# Fitting a helical minibinder to a DUF3224 protein

The surface covered by our binder ran from a helix rich in aromatic residues and methionines, across a largely hydrophobic sheet, to loops bearing charges and exposed backbone. It belonged to a DUF3224 domain-containing protein from Cytophagales.

The target sequence: MNQSSPYEQLDFKGLMRRYMKKDKLNSIEGIYSVSGSVTKKGKGFLGSADKVKTTDQKDNYAKVAIIRDPEGTGREYIEVSLDKENLTSYSIIGEFNTTEGGSILVYKHMEGKGKSTSFNFTTEKISDILEGVRVENDGGTVITYRLTYVKLSTQ

The starting minibinder, 84 residues long: MSVSEEILERFERELREIFREEGSEEREGELREIVSLIREVLRRGEKGALFVVTVFVKLQEKSKSKEEFVRAFKEMLKEFLEES

In silico complex, binder last:
Amino acid sequence: MNQSSPYEQLDFKGLMRRYMKKDKLNSIEGIYSVSGSVTKKGKGFLGSADKVKTTDQKDNYAKVAIIRDPEGTGREYIEVSLDKENLTSYSIIGEFNTTEGGSILVYKHMEGKGKSTSFNFTTEKISDILEGVRVENDGGTVITYRLTYVKLSTQ
Amino acid sequence: MSVSEEILERFERELREIFREEGSEEREGELREIVSLIREVLRRGEKGALFVVTVFVKLQEKSKSKEEFVRAFKEMLKEFLEES
């Protein structure tokens, strides 16, 4: 019954094949810098143009790795924080799952205490940029949260 | 600082915390060996970096003790380097 060491439970051959040989990396795996913004769009008064304002912008505020979850079930890709902060219980801060069409990724950002928020990402073929959005309506004001991931060179 | 150096510093810091919590000064040589292995794997570029992150995170999720984690992590780094 004591055959469940972490080494024996992990699909080591799969990991080696994915990261060493000719197997292609998945298109979204990589090391990324993250930026974000919040934009509010309110209705114009009596037919005037809608007002659009960016109320928060954070450039390159985090670095992350996106890796394929070797176990795969329920979490196709996981997001791991690479920030310098000494957190003993990180490292998974989000997850990405593809839709059946393959061109949309649903990102779930983990906020702790079982709470999460979702973003819809579109991926361009061979793009080093992932862009995701979340839209909320608050009393006629449309709030758009945007995340931009830019792949970093490790060389 | 390069991305690889940032990754190395992050994981070295976590490894030092693990060794310190075990209270073993005798294991400083093992810590240095593991850090050296991480550095070598990172020289493989992006795939090396992704391998290190994946193995570290998944072994932390699965390990029942910090000793078991360290042993398994070192073994997987060595095997990666032997196969590449």

Binder helix 3 lay across the middle of this surface, with helices 1 and 4 on its flanks. Each design added substitutions to the best binder so far, which I call the incumbent. Nothing was measured in a laboratory: all structures and outcomes were computed.

## The rim and the ends of helix 3

We began with S4T and K47G, which in terms of predicted binding were a large step backward from the starting binder. Binder Lys47 had rested against target Tyr19 and Leu25 while hydrogen bonding to the backbone of Lys21 and Asp23. Glycine only grazed the first two. Binder Thr4 failed to keep serine's hydrogen bond to target Thr154, and the pose changed. Removing lysine's long side chain plausibly cost the most, though neither substitution was tested alone.

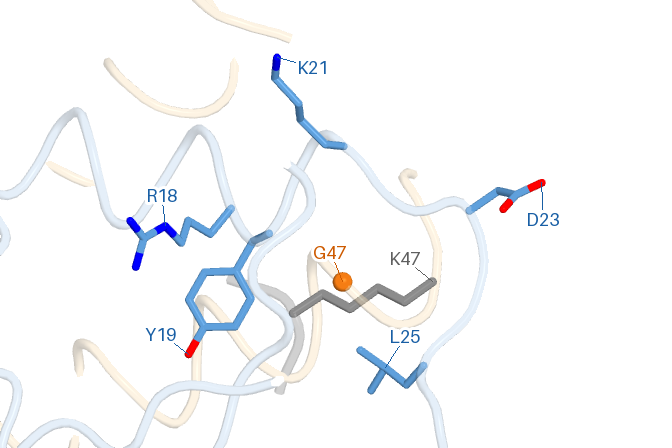
K47G near target Tyr19, Lys21, Asp23 and Leu25, with the old side chain gray, the new one orange and target residues blue. Dashes in these pictures mark polar contacts in a single prediction; some don't hold up in repeat predictions, and the text doesn't count them.

The R13A and K58L variant performed better than the incumbent in the model, and both substitutions were carried forward. Binder Ala13 traded arginine's hydrogen bond to the target Lys84 backbone for packing against Leu87. Binder Leu58 kept contact with target Leu10 and Pro70, giving up salt bridges to Asp69 and Glu71 but also removing a positive charge near Arg75. That patch may suit a nonpolar side chain, although the credit belongs to the pair.

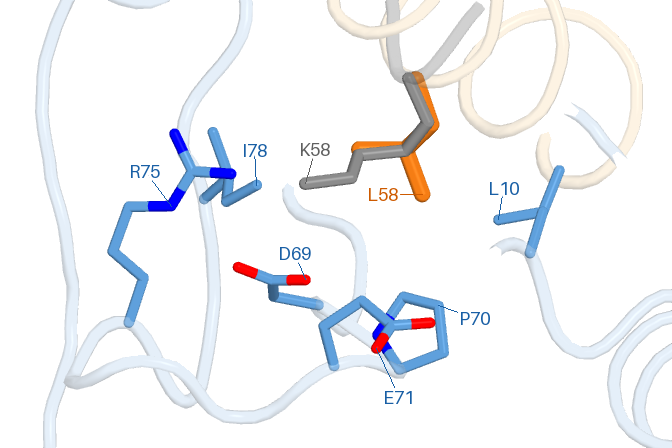
K58L among target Leu10, Asp69, Pro70, Glu71 and Arg75.

With I7R and E46K, predicted affinity sank far below the incumbent's, and the binder could not be placed reliably. Binder Ile7 had sat against target Ile31 and Leu82, a poor home for a charge. Binder Glu46 had formed a salt bridge with target Lys151, so lysine presumably turned attraction into repulsion.

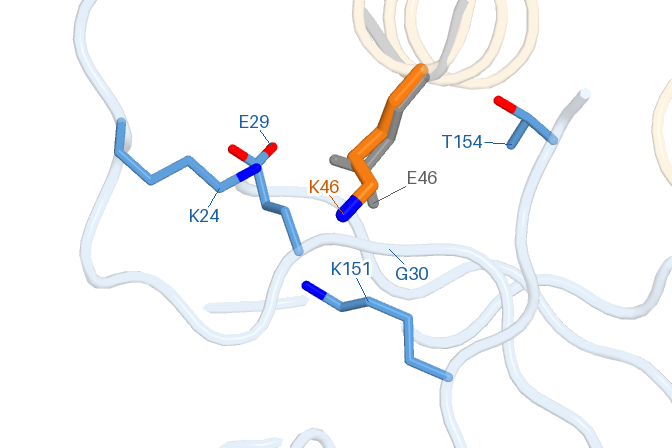
E46K overlaid on the incumbent's pose, near target Lys151 and Thr154.

K62D with E68M weakened modelled binding. Binder Lys62 had only brushed target Pro6, Gln9 and Glu71, while binder Glu68 had leaned on Pro6. Neither replacement held a steady contact, and binder Glu61 lost its salt bridge to target Arg75. Aspartate, a poor helix former, may have unsettled this end of helix 3.

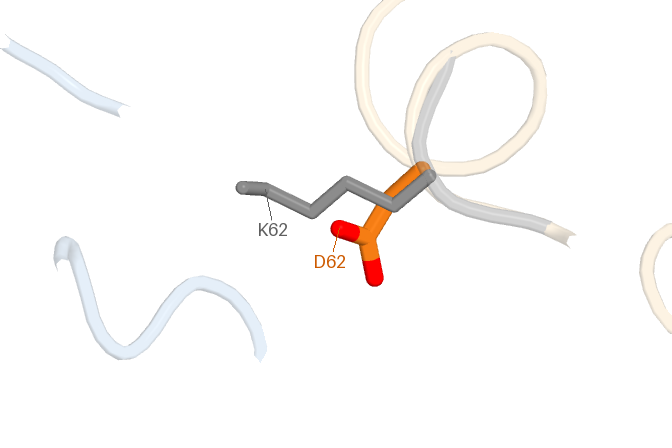
K62D, with the old binder laid onto the new pose.

## Helix 1 and the central sheet

Given R10D and E75S, the binder was expected to bind much less strongly. Binder Arg10 had hydrogen bonded to target Ser91 and the Ser81 backbone while lying along Leu82, Lys84 and Leu87. The short aspartate engaged target Lys84 and Tyr90, and helix 1 lost packing against target Ile31 and Lys63. Binder Ser75 gave up only a faint touch on target Tyr7, so I suspect position 10.

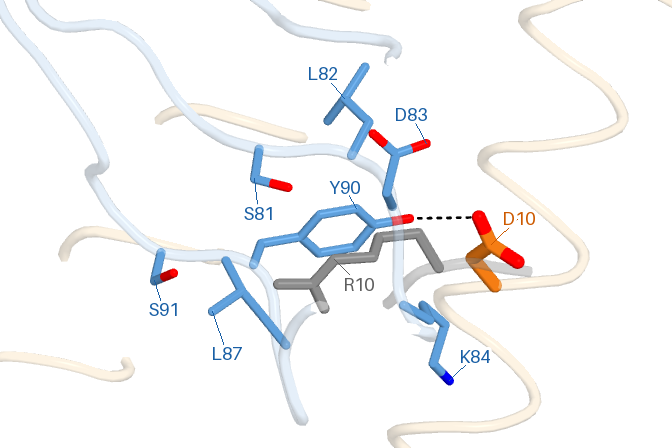
R10D beside target Ser81, Leu82, Lys84, Tyr90 and Ser91.

For predicted binding, E6M with S84R was neither a gain nor a loss, and the incumbent stayed. Binder Met6 lost glutamate's salt bridge to target Lys63 but packed against both Lys63 and Leu82, perhaps an even exchange. Binder Arg84 only skimmed target Met20. The hydrogen bond from binder Ser4 to target Thr154 also vanished, suggesting that it was dispensable.

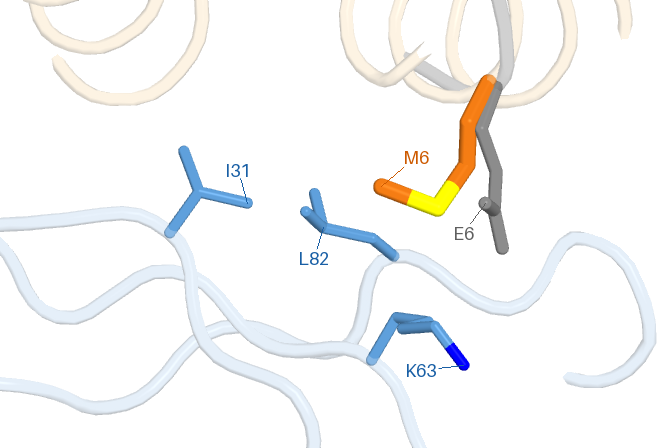
E6M with target Ile31, Lys63 and Leu82.

The T54F and V57Y variant performed far worse than the incumbent in the calculation, which found no convincing arrangement. Binder Thr54 had fitted against target Leu15 and Ile67 and hydrogen bonded to Tyr19, while binder Val57 had met target Val80 and Ile92. Two aromatic rings probably needed more room than this close fit allowed.

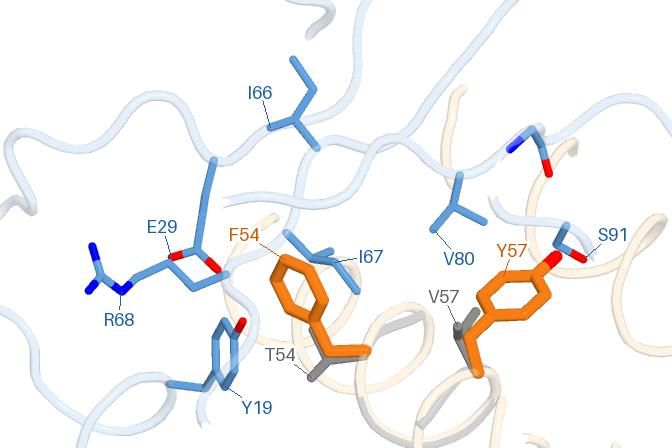
T54F and V57Y overlaid on the incumbent's pose, near target Tyr19, Ile67 and Val80.

With E6P and E68A, computed affinity fell below the incumbent's. Binder Pro6 touched target Lys63 and Leu82 as methionine had, so the missing Lys63 salt bridge seemed an insufficient explanation. Proline may have distorted helix 1, where binder Glu9 lost its salt bridge to target Lys84. Binder Ala68 also let go of the target's Pro6.

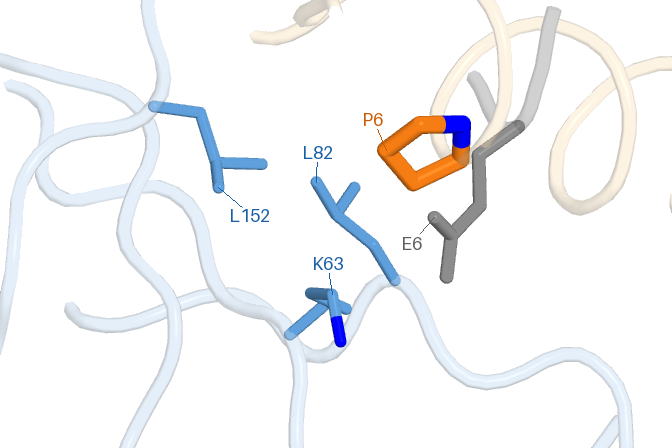
E6P near target Lys63, Leu82 and Leu152.

## Around the target's helix

G45T with L59F sharply weakened predicted binding and left the binder's placement uncertain. Binder Gly45, in a loop, had scarcely reached target Thr154, and binder Leu59 had nestled against target Tyr7 and Leu10. The loop may have needed glycine's flexibility, or the ring may have been too bulky; the contacts did not settle it.

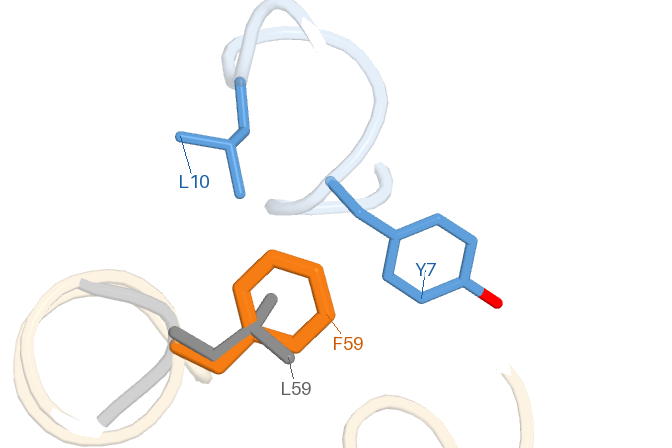
L59F overlaid on the incumbent's pose, beside target Tyr7 and Leu10.

Carrying E14K and F80W, the binder was expected to hold the target less strongly. Binder Phe80 had contacted target Met16 and Met20, whereas tryptophan kept only Met16. Binder Lys14 turned a glancing contact with target Ser91 into a hydrogen bond, and others appeared elsewhere. Extra hydrogen bonds did not guarantee a better prediction.

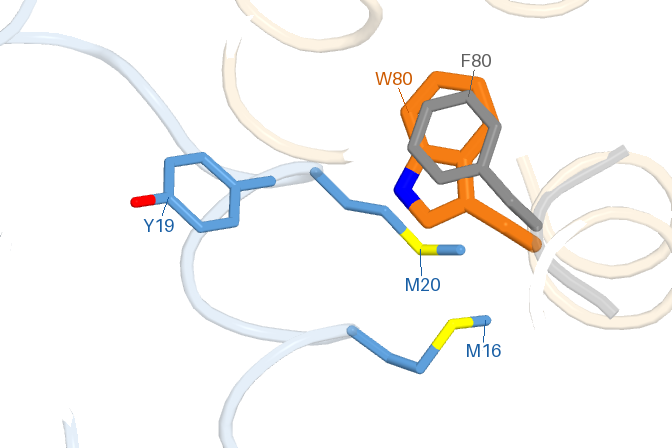
F80W against target Met16, Tyr19 and Met20.

In modelled binding, V55T with F80Y was a long step backward, yielding no trustworthy complex. Binder Val55 had hardly touched target Leu15, so a polar threonine might have disturbed the binder's own packing. Tyrosine, meanwhile, added a hydroxyl to the ring facing target Met16 and Met20. This design could not separate the two effects.

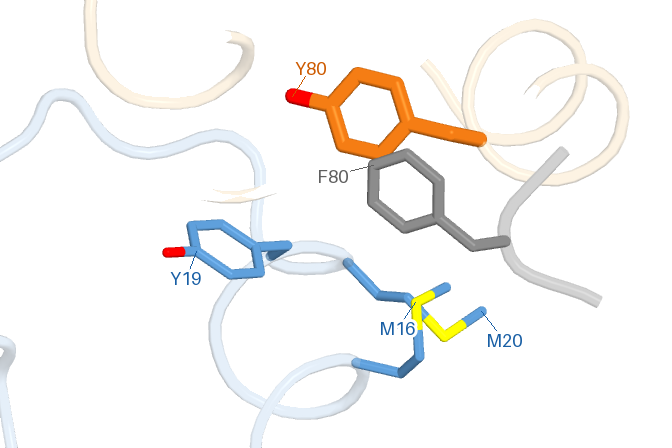
F80Y with target Met16, Tyr19 and Met20.

The E68M and M76K variant was predicted to perform far worse than the incumbent, again without a dependable pose. Binder Glu68 had contacted target Pro6, and binder Met76 had covered target Leu10 and Phe12. E68M had already appeared in a milder loss, which pointed toward the charge placed on that hydrophobic patch.

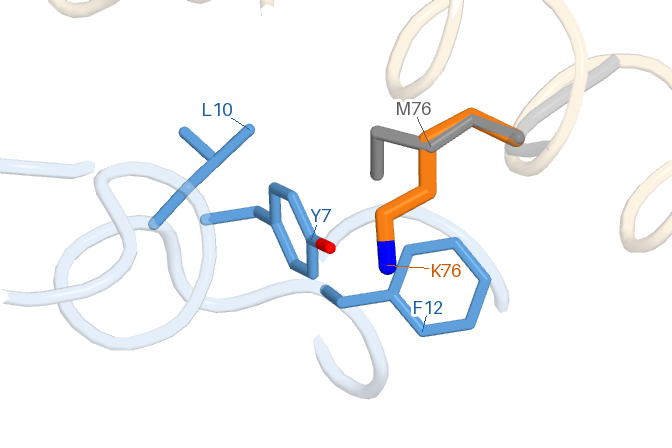
M76K overlaid on the incumbent's pose, near target Tyr7, Leu10 and Phe12.

For V3Y with K47W, expected affinity dropped far below the incumbent's, and no clear binding mode emerged. Binder Val3 had tucked against target Ile31 and the stretch from Leu152 to Thr154, where tyrosine may not have fitted. At binder position 47, a rigid tryptophan was unlikely to reproduce lysine's hydrogen bonds to the target backbone.

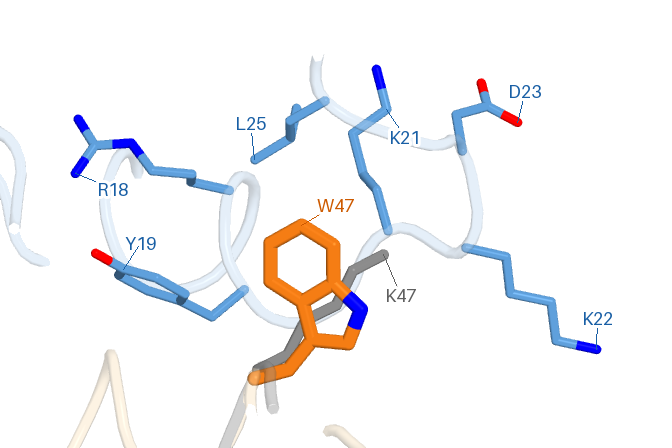
K47W overlaid on the incumbent's pose, near target Tyr19, Lys21 and Asp23.

## The sheet and its neighboring loop

R10H with V53L greatly weakened computed binding. Binder His10 exchanged arginine's contacts for target Tyr90, much as aspartate had. Binder Val53 had sat on target Ala65, Ile67 and Val80, but the larger leucine met Ile31 instead. Both changes suggested a binder displaced from its seat.

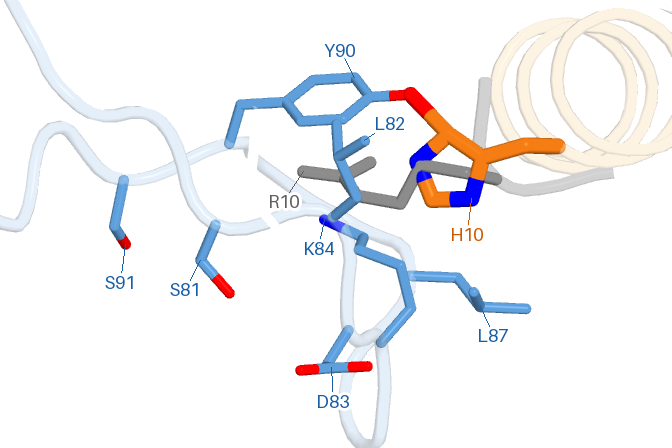
R10H near target Ser81, Leu82, Tyr90 and Ser91.

With A49P and L50H, the binder was predicted to bind much less strongly, and its position was unresolved. Binder Ala49 had made only slight contact with target Thr154, but proline could have strained helix 3. Binder Leu50 had filled the space by target Tyr19, Glu29 and Gly30, which a polar histidine probably suited poorly.

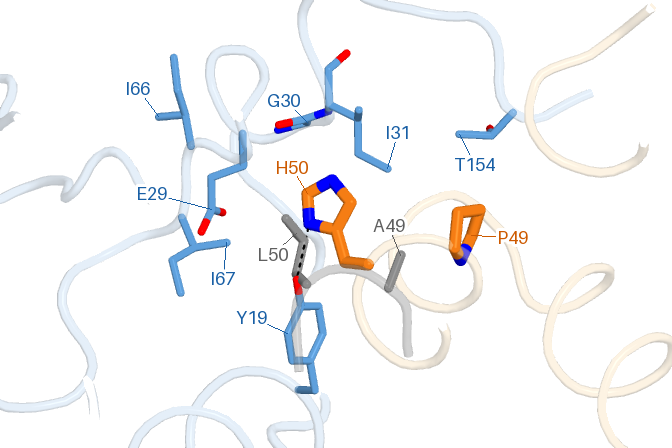
L50H and A49P near target Tyr19, Glu29, Gly30 and Thr154.

In predicted binding, R10Y with F80Y was an improvement over the incumbent, and both were kept. Binder Tyr10 preserved the hydrogen bond to the target Ser81 backbone and lay against Leu82, Asp83 and Leu87. Unlike aspartate or histidine, it apparently had the reach to stand in for arginine. Binder Tyr80 left target Met16, packed against Tyr19 and Met20, and hydrogen bonded to the Tyr19 backbone. Neither tyrosine was tested alone, but V55T now looked the likelier cause of the earlier loss with F80Y.

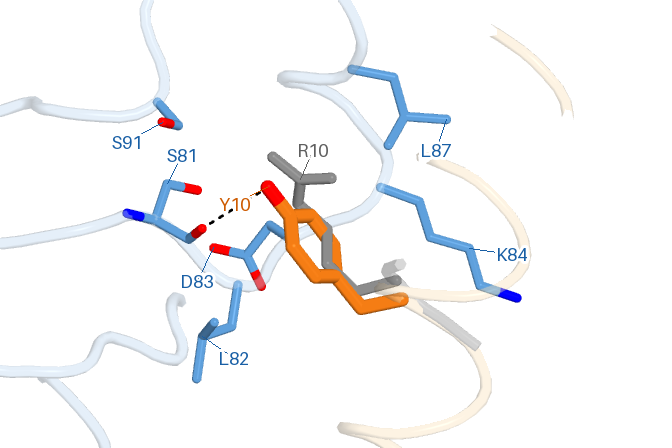
R10Y with target Ser81, Leu82, Asp83 and Leu87.

The F11A and E14D variant performed far worse in the model than this new incumbent. Binder Ala11 lost phenylalanine's packing against target Leu82, and binder Asp14 engaged target Ser89 in place of Leu87. Binder Tyr10 lost its bond to target Ser81 and met Tyr90, suggesting that helix 1 had slipped.

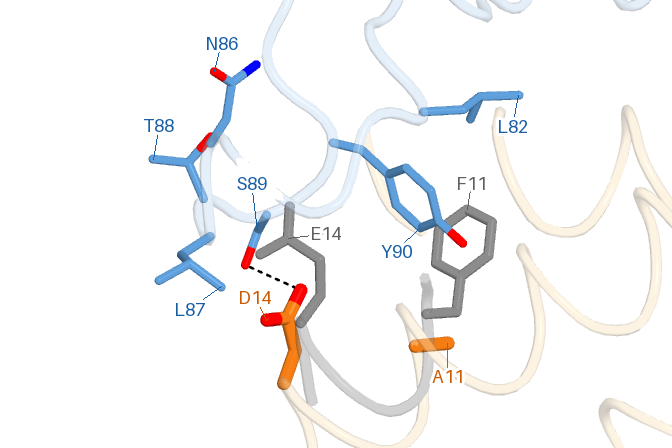
E14D and F11A near target Leu82, Leu87, Ser89 and Tyr90.

## The whole interface

The best design overall carried R10Y, R13A, K58L and F80Y. It had a confidently modelled interface and was predicted to bind better than the start.

Its sequence: MSVSEEILEYFEAELREIFREEGSEEREGELREIVSLIREVLRRGEKGALFVVTVFVLLQEKSKSKEEFVRAFKEMLKEYLEES

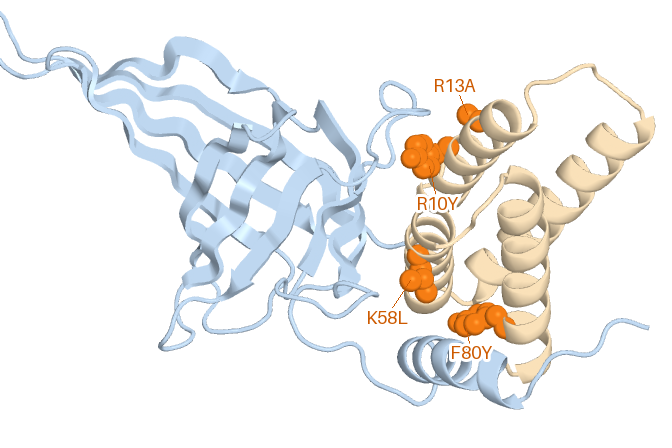
The final complex, with the target pale blue, the binder pale orange and side chains that differ from the start as orange spheres.

So what did this target want? Substitutions came in pairs, so each preference is an inference. On binder helix 3, the predictions favored compact side chains: Leu50, Val53 and Val57 against the sheet, Thr54 bonding to target Tyr19, and nonpolar Leu58 by target Pro70. They favored charges with specific partners, namely binder Glu46 facing target Lys151 and binder Lys47 reaching the target backbone.

On the flanks, they favored a long hydrogen bond donor at binder position 10, supported by nonpolar Ile7, Phe11 and Ala13, with binder Met76 and Tyr80 against the target's helix. They disfavored extra bulk in the center, charges on hydrophobic patches, prolines in helices, and changes that drew helix 1 toward target Tyr90.